# Recognizing a helix and a strand edge on a DUF6894 protein

A glutamine stood out from a helix of the target, a DUF6894 domain-containing protein from Methylobacterium, its amide able both to give and to accept hydrogen bonds. Nearby ran the edge of a β-strand. A 93-residue minibinder was modelled against both features.

Target sequence: MSRYFFDVDDDGVVQDDQGVELINLHLARNYAVRVAQDCASRHLSEGRNRSVAVSVRDPAGRRILKISLTCVIEDGASAHPLPR

Starting binder: MKLLKFFEPTEEIEEIAKKLAKAKKDGASEEEYNKLLRELRDLLKKEYGDEDEVNAGMLHLMTEFAAEDGEILAFFDEKTGYAVYITLTIEEN

Predicted structure:
Amino acid sequence: MSRYFFDVDDDGVVQDDQGVELINLHLARNYAVRVAQDCASRHLSEGRNRSVAVSVRDPAGRRILKISLTCVIEDGASAHPLPR
Amino acid sequence: MKLLKFFEPTEEIEEIAKKLAKAKKDGASEEEYNKLLRELRDLLKKEYGDEDEVNAGMLHLMTEFAAEDGEILAFFDEKTGYAVYITLTIEEN
Repeated sequence: MSRYFFDVDDDGVVQDDQGVELINLHLARNYAVRVAQDCASRHLSEGRNRSVAVSVRDPAGRRILKISLTCVIEDGASAHPLPR
Repeated sequence: MKLLKFFEPTEEIEEIAKKLAKAKKDGASEEEYNKLLRELRDLLKKEYGDEDEVNAGMLHLMTEFAAEDGEILAFFDEKTGYAVYITLTIEEN
């Protein structure tokens, strides 16, 4: 069990002063991904290109993980076949 | 609009999302991959009924089940004509 802190950069940085008690870094990573997903989905409905970053800090204040999620929206006149 | 911070898909939705991830990993044709994307989208429409929530669900499920670090994922919203391109990057120290 460790306390992890999740700083969100989504059109401005919001530092996490409370943190979340999680069993390990794997769960902290999953939590950070979920936070990034929630932030990005809000902007997706507005039709705007957006980047969201979530930084995970340990109790010592060190940034140990950074999740970046970028959405690019292109109208159908310019649409390309789905990559991959 | 509903935020899906702790999204829990139904078993049916999760099954299709896992098929999508497997198809991507196995190098399935673009046609087969897009068929699975449409199936996933149709199931989300039944669950949420709102296009914005459906798109949020697509983003969540694709990044949870199909995303590989730094790769571009995409889905096409056939009703709006928008293509959405998603990149998820994870940096560890």

All structures here were predicted, and every effect on binding was computed from them rather than measured.

At the start, the binder's second strand paired with the target's edge between I64 and G76. Its third helix lay against the target's helix, where binder H60 and T63 hydrogen-bonded to that glutamine, Q37. Each step mutated the incumbent, the best binder so far, and was compared with it.

## Step 1: I86V

Binder I86, in the second strand, rested against target L69. From what the model said, I86V likely diminished binding, and the starting design stayed. Valine reached target L69 and C71, but the salt bridge between binder E64 and target R34 disappeared. The shorter side chain may have filled the space less snugly.

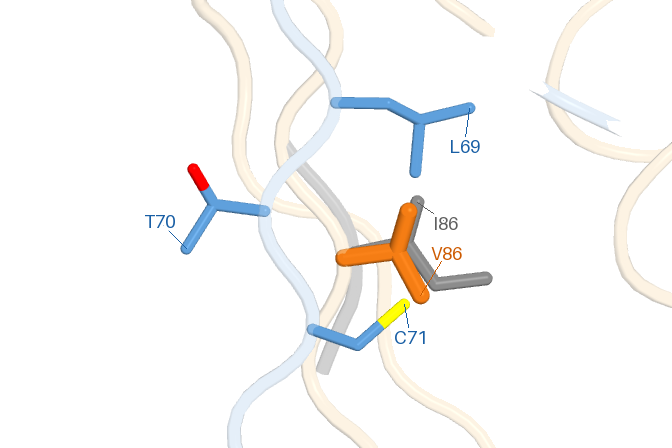
I86V beside target L69, T70 and C71, with the old side chain gray, the new one orange and target residues blue. The close-ups each come from a single predicted structure, whose polar contacts are dashed; the text counts only contacts that most of the models share.

## Step 2: F75Y

Binder F75, in the first strand, grazed target L44 and L82. With F75Y in place, the binder was predicted to hold the target more loosely, so the mutation was dropped. Tyrosine made no lasting contact, perhaps because its hydroxyl was unwelcome near the leucines.

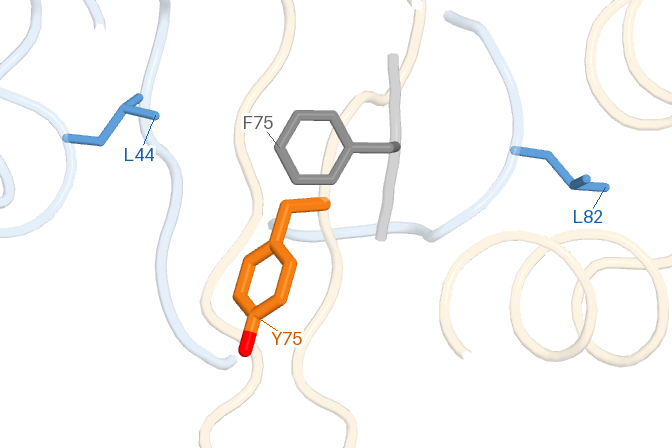
F75Y with target L44 and L82.

## Step 3: A83I and T87K

In the second strand, binder A83 and T87 formed backbone hydrogen bonds with target E74 and T70, respectively. The predicted effect of A83I with T87K was favorable, and this variant became the incumbent. Both backbone bonds persisted, while binder L59 shifted from target Q37 toward S41 and C71. Isoleucine favors strands and lysine complements nearby acids, but neither mutation could be credited separately.

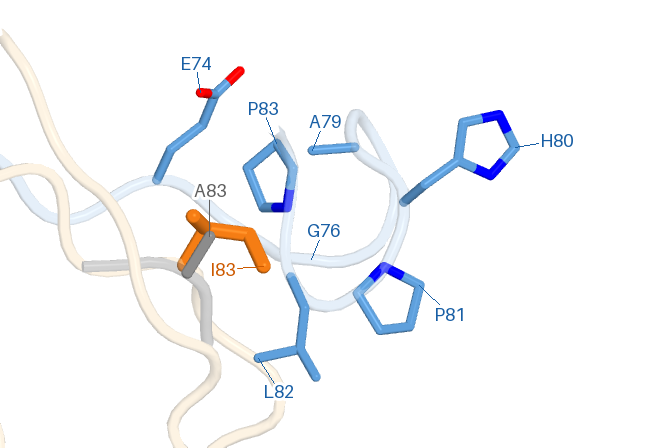
A83I with target E74, G76 and A79 through P83.

## Step 4: L37E

Binder L37, in the second helix, had originally touched target L82 but no longer did so consistently. The takeaway for L37E was that predicted binding held steady, and the incumbent remained. Glutamate found no partner either, suggesting a position outside the working interface.

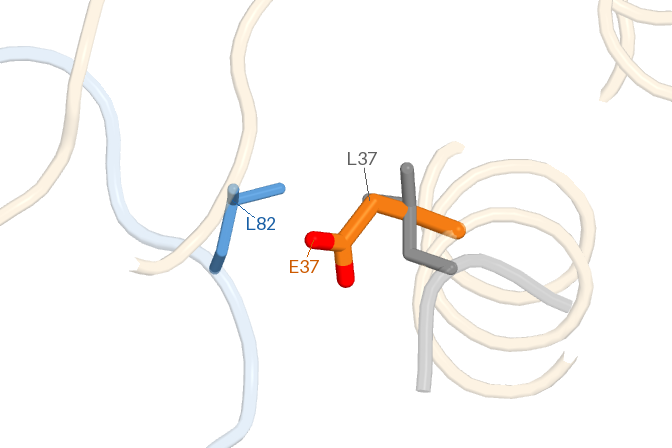
L37E with target L82.

## Step 5: L88F

Binder L88, in the second strand, leaned on target L69. L88F was a probable impairment and was discarded. Phenylalanine touched target V33 and I67 as well as L69, yet binder L59 lost target S41 and C71. The ring may have bought its wider reach by disturbing the neighboring packing.

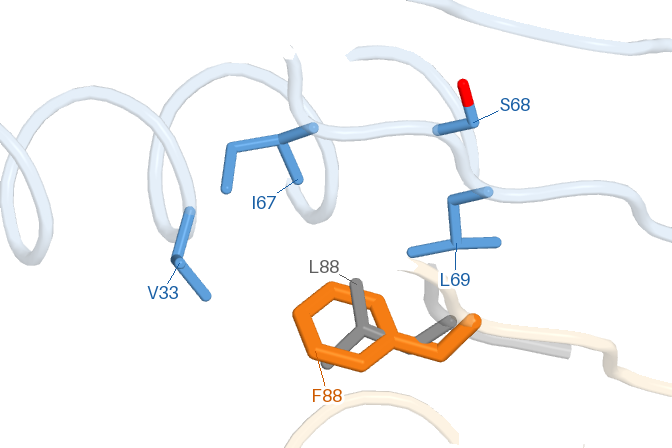
L88F with target V33, I67, S68 and L69.

## Step 6: A56K and E71L

Binder A56, in the third helix, brushed target S41, and binder E71, in a loop, brushed target R84. According to the model, A56K with E71L likely diminished binding greatly, and neither was kept. Lysine pressed against target S41, whereas leucine had no regular partner. Crowding at the helix or the lost negative charge could have been responsible.

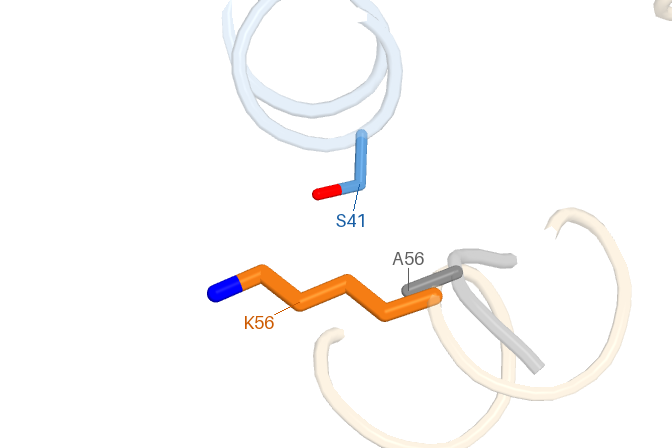
A56K with target S41.

## Step 7: E71A

Here binder E71, with its slight contact to target R84, was mutated alone. Carrying E71A, the binder was expected to bind far more loosely, and the incumbent stood. Alanine made no stable contact, and binder D52 and L59 lost target S45 and C71, respectively.

Losing the glutamate could therefore have sufficed to explain the previous step. It may have attracted the arginine or supported the loop, though so faint a contact hardly accounted for the penalty.

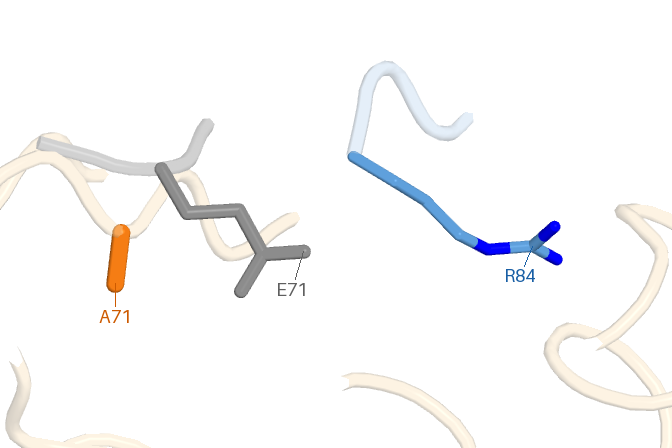
E71A with target R84.

## Step 8: L59F

Binder L59, in the third helix, nestled among target A40, S41, L69 and C71. The computed effect of L59F was detrimental, so leucine stayed. Phenylalanine kept those partners and added target L44, but binder V84 lost L44 and binder D52 lost target S45. A niche suited to leucine probably took the rigid ring only at its neighbors' expense.

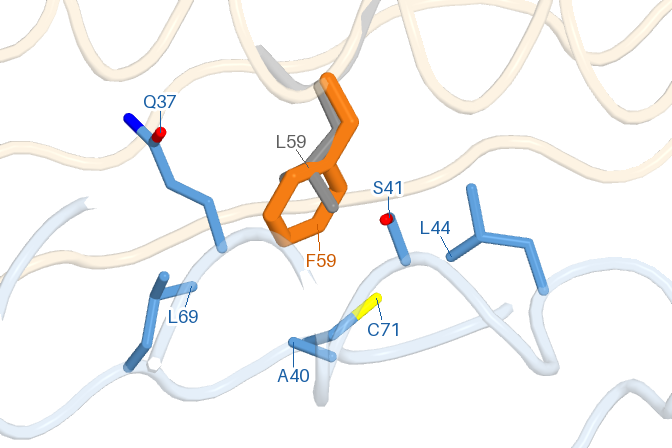
L59F with target Q37, A40, S41, L44, L69 and C71.

## Step 9: Y82K

Binder Y82, in the second strand, lay across target I73, E74 and D75. For Y82K, the prediction was that binding improved, giving a new incumbent. Lysine retained the same partners. Its methylenes could plausibly cover the isoleucine while its positive tip complemented the acids, although no salt bridge was evident.

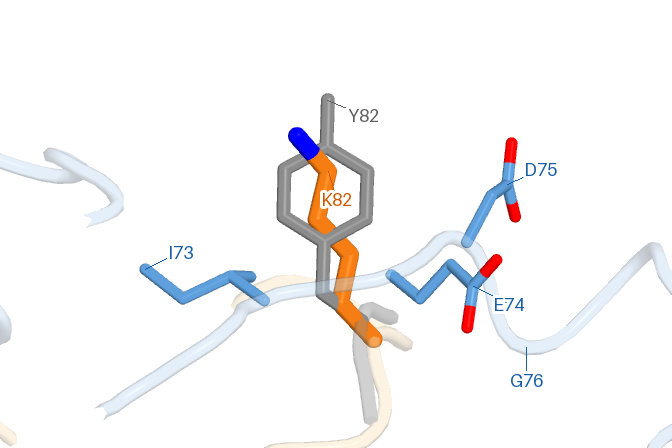
Y82K with target I73, E74, D75 and G76.

## Step 10: K5R

Binder K5, in the N-terminal loop, skimmed target R34 and D38. K5R was a probable wash and was not retained. Arginine only grazed target R34; exchanging similar charges at the periphery apparently mattered little.

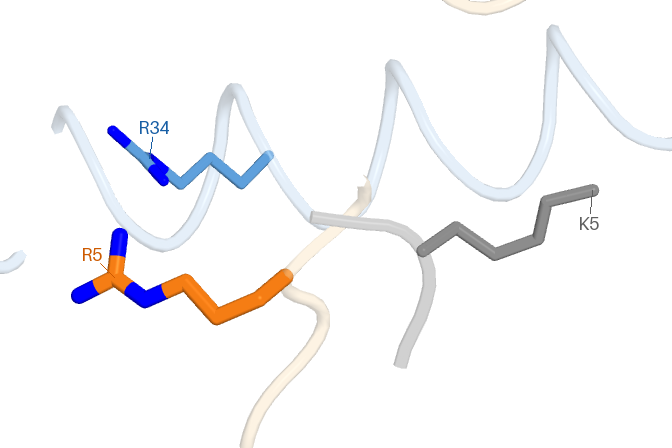
K5R with target R34, the old binder superposed on the new pose.

## Step 11: I90K

Binder I90, late in the second strand, sat against target I67. The model suggested that I90K had essentially no effect on binding, and isoleucine remained. Lysine met the same residue, its hydrocarbon stem presumably standing in for isoleucine.

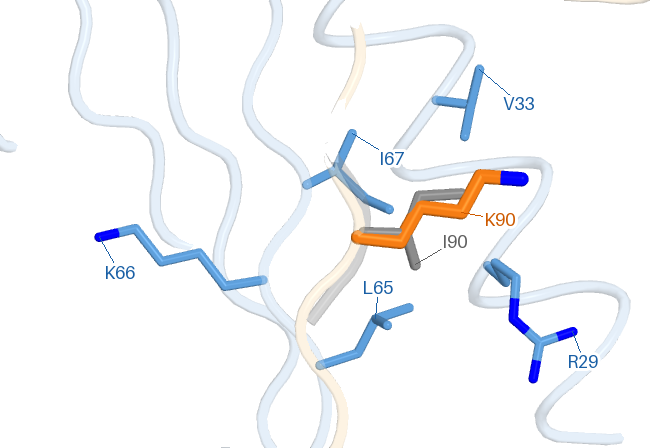
I90K with target R29, V33, L65, K66 and I67.

## Step 12: I83A and K87T

Binder I83 and K87 made backbone bonds to target E74 and T70, and I83 now also touched target G76. With I83A and K87T restoring the original residues, the binder was predicted to bind more loosely, so the reversal was rejected. The backbone bonds survived, but the side-chain contact with target G76 vanished, as did that between binder N55 and target L44. This supported step 3, again without separating the pair.

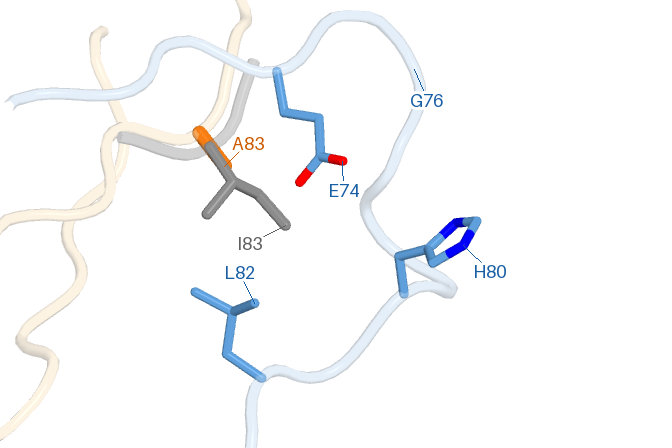
I83A with target E74, G76, H80 and L82.

## Step 13: E64T

Binder E64, in the third helix, had bridged to target R34 in the starting design but by now merely brushed target Q37. The modelled effect of E64T was favorable, and it entered the incumbent. Threonine hydrogen-bonded to target Q37. A short hydroxyl side chain probably met that amide better than a long, flexible carboxylate had.

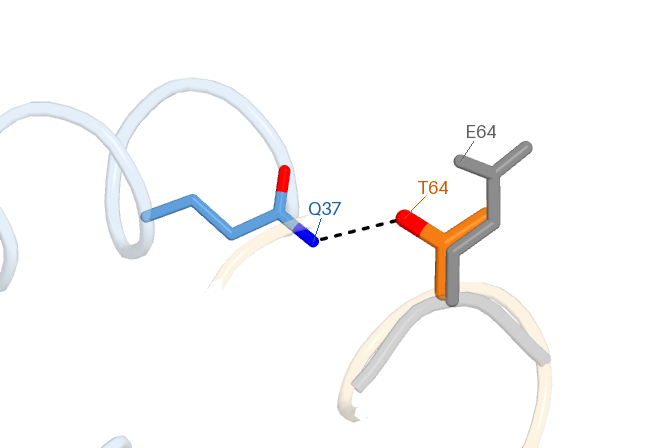
E64T with target Q37.

## Step 14: K2A

Binder K2, near the N-terminus, had no consistent partner. The upshot of K2A was that predicted binding held steady, leaving the incumbent in place. Alanine faintly touched target Y31, and the backbone bond between binder G81 and target G76 lapsed without evident cost.

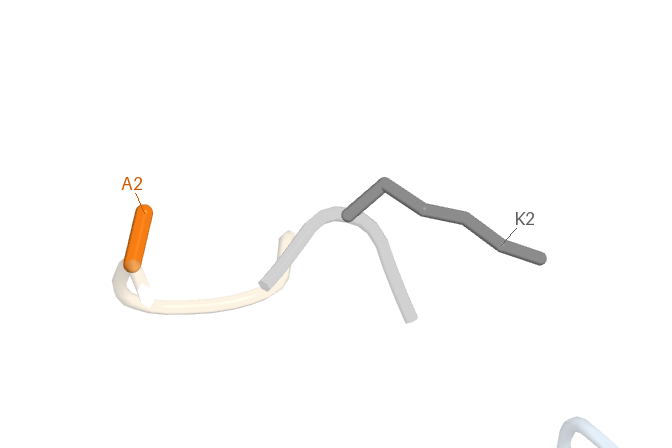
K2A, the old binder superposed on the new pose, with no target residue near enough to draw.

## Step 15: E30A and D77L

Neither binder E30, in the second helix, nor binder D77, in the first strand, regularly touched the target. Together, E30A and D77L were a probable impairment, and both were dropped. Alanine grazed target R84. Leucine settled against target L44 and I73, while binder N55 lost L44. Rearranged packing or the removal of negative charge may have outweighed the new contacts, but the blame could not be divided.

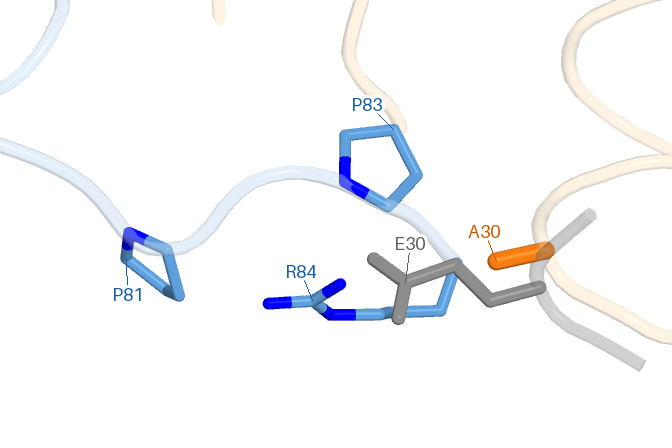
E30A with target P81, P83 and R84.

## Step 16: L59A

In this incumbent, binder L59 rested on target A40 and S41. By the model's account, L59A likely weakened binding greatly, and leucine was retained. Alanine only just reached target L44, which binder N55 again released. The methyl group probably left a hollow between the helices. Alongside L59F, this suggested a niche that was selective for size.

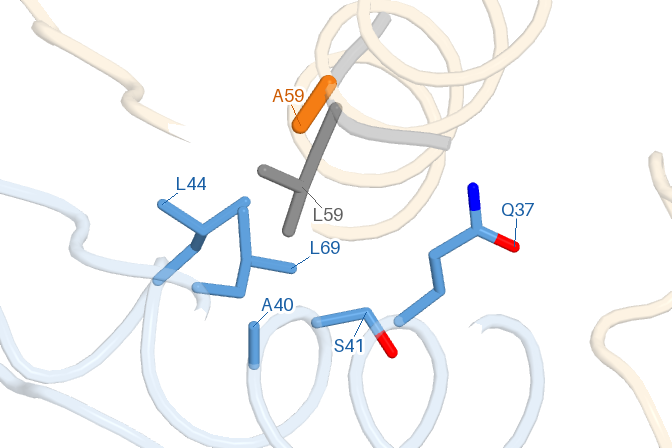
L59A with target Q37, A40, S41, L44 and L69.

## Step 17: L3F and I90K

Binder L3, in the N-terminal loop, lay against target D38, and binder I90 against target I67. With L3F and I90K, the binder was expected to bind much as before, and the incumbent was unchanged. Lysine kept target I67, whereas phenylalanine had no settled partner. Since I90K alone had appeared neutral, the L3 contact was probably dispensable.

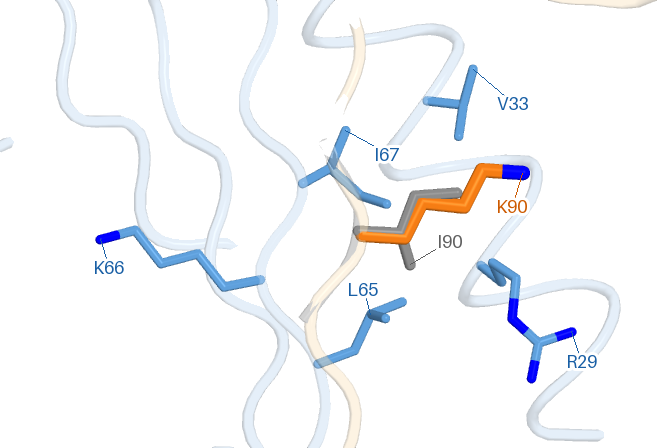
I90K with target R29, V33, L65, K66 and I67.

## What the target wanted

The best design came from step 13 and carried E64T, Y82K, A83I and T87K. It was predicted to bind far better than the starting design, with a confidently modelled interface.

Final binder: MKLLKFFEPTEEIEEIAKKLAKAKKDGASEEEYNKLLRELRDLLKKEYGDEDEVNAGMLHLMTTFAAEDGEILAFFDEKTGKIVYIKLTIEEN

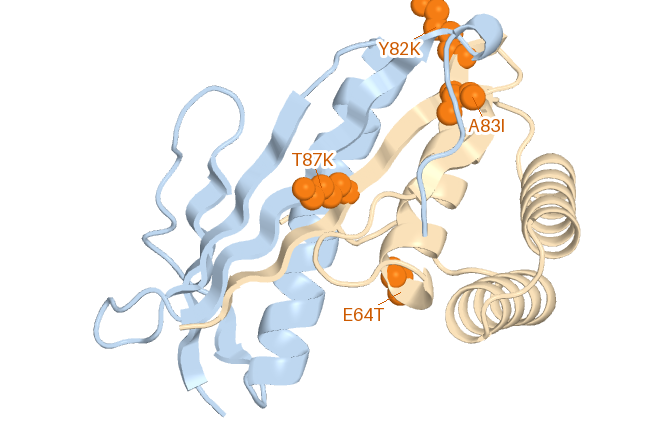
The final complex, with the target pale blue, the binder pale orange and side chains that differ from the start as orange spheres.

The predictions favored a binder strand, residues 81 to 93, paired with the target's edge. Along it, they preferred K82 beside target E74 and D75, I83 and K87 as a pair, isoleucine over valine at 86, and leucine over phenylalanine at 88. On the binder's helix, they favored the medium-sized, aliphatic L59 against target A40 and S41, and polar H60, T63 and T64 around target Q37, though of those polar positions only 64 was varied.

Binder positions 2, 3, 5, 37 and 90 tolerated the substitutions tried. The predictions argued most strongly against removing the binder's E71 or shrinking its L59, and also against aromatic rings at 59 or 88, a hydroxyl on F75, and E30A combined with D77L. Here a side chain that touched more of the target was often no better, and a good fit in size and polarity appeared to count for more.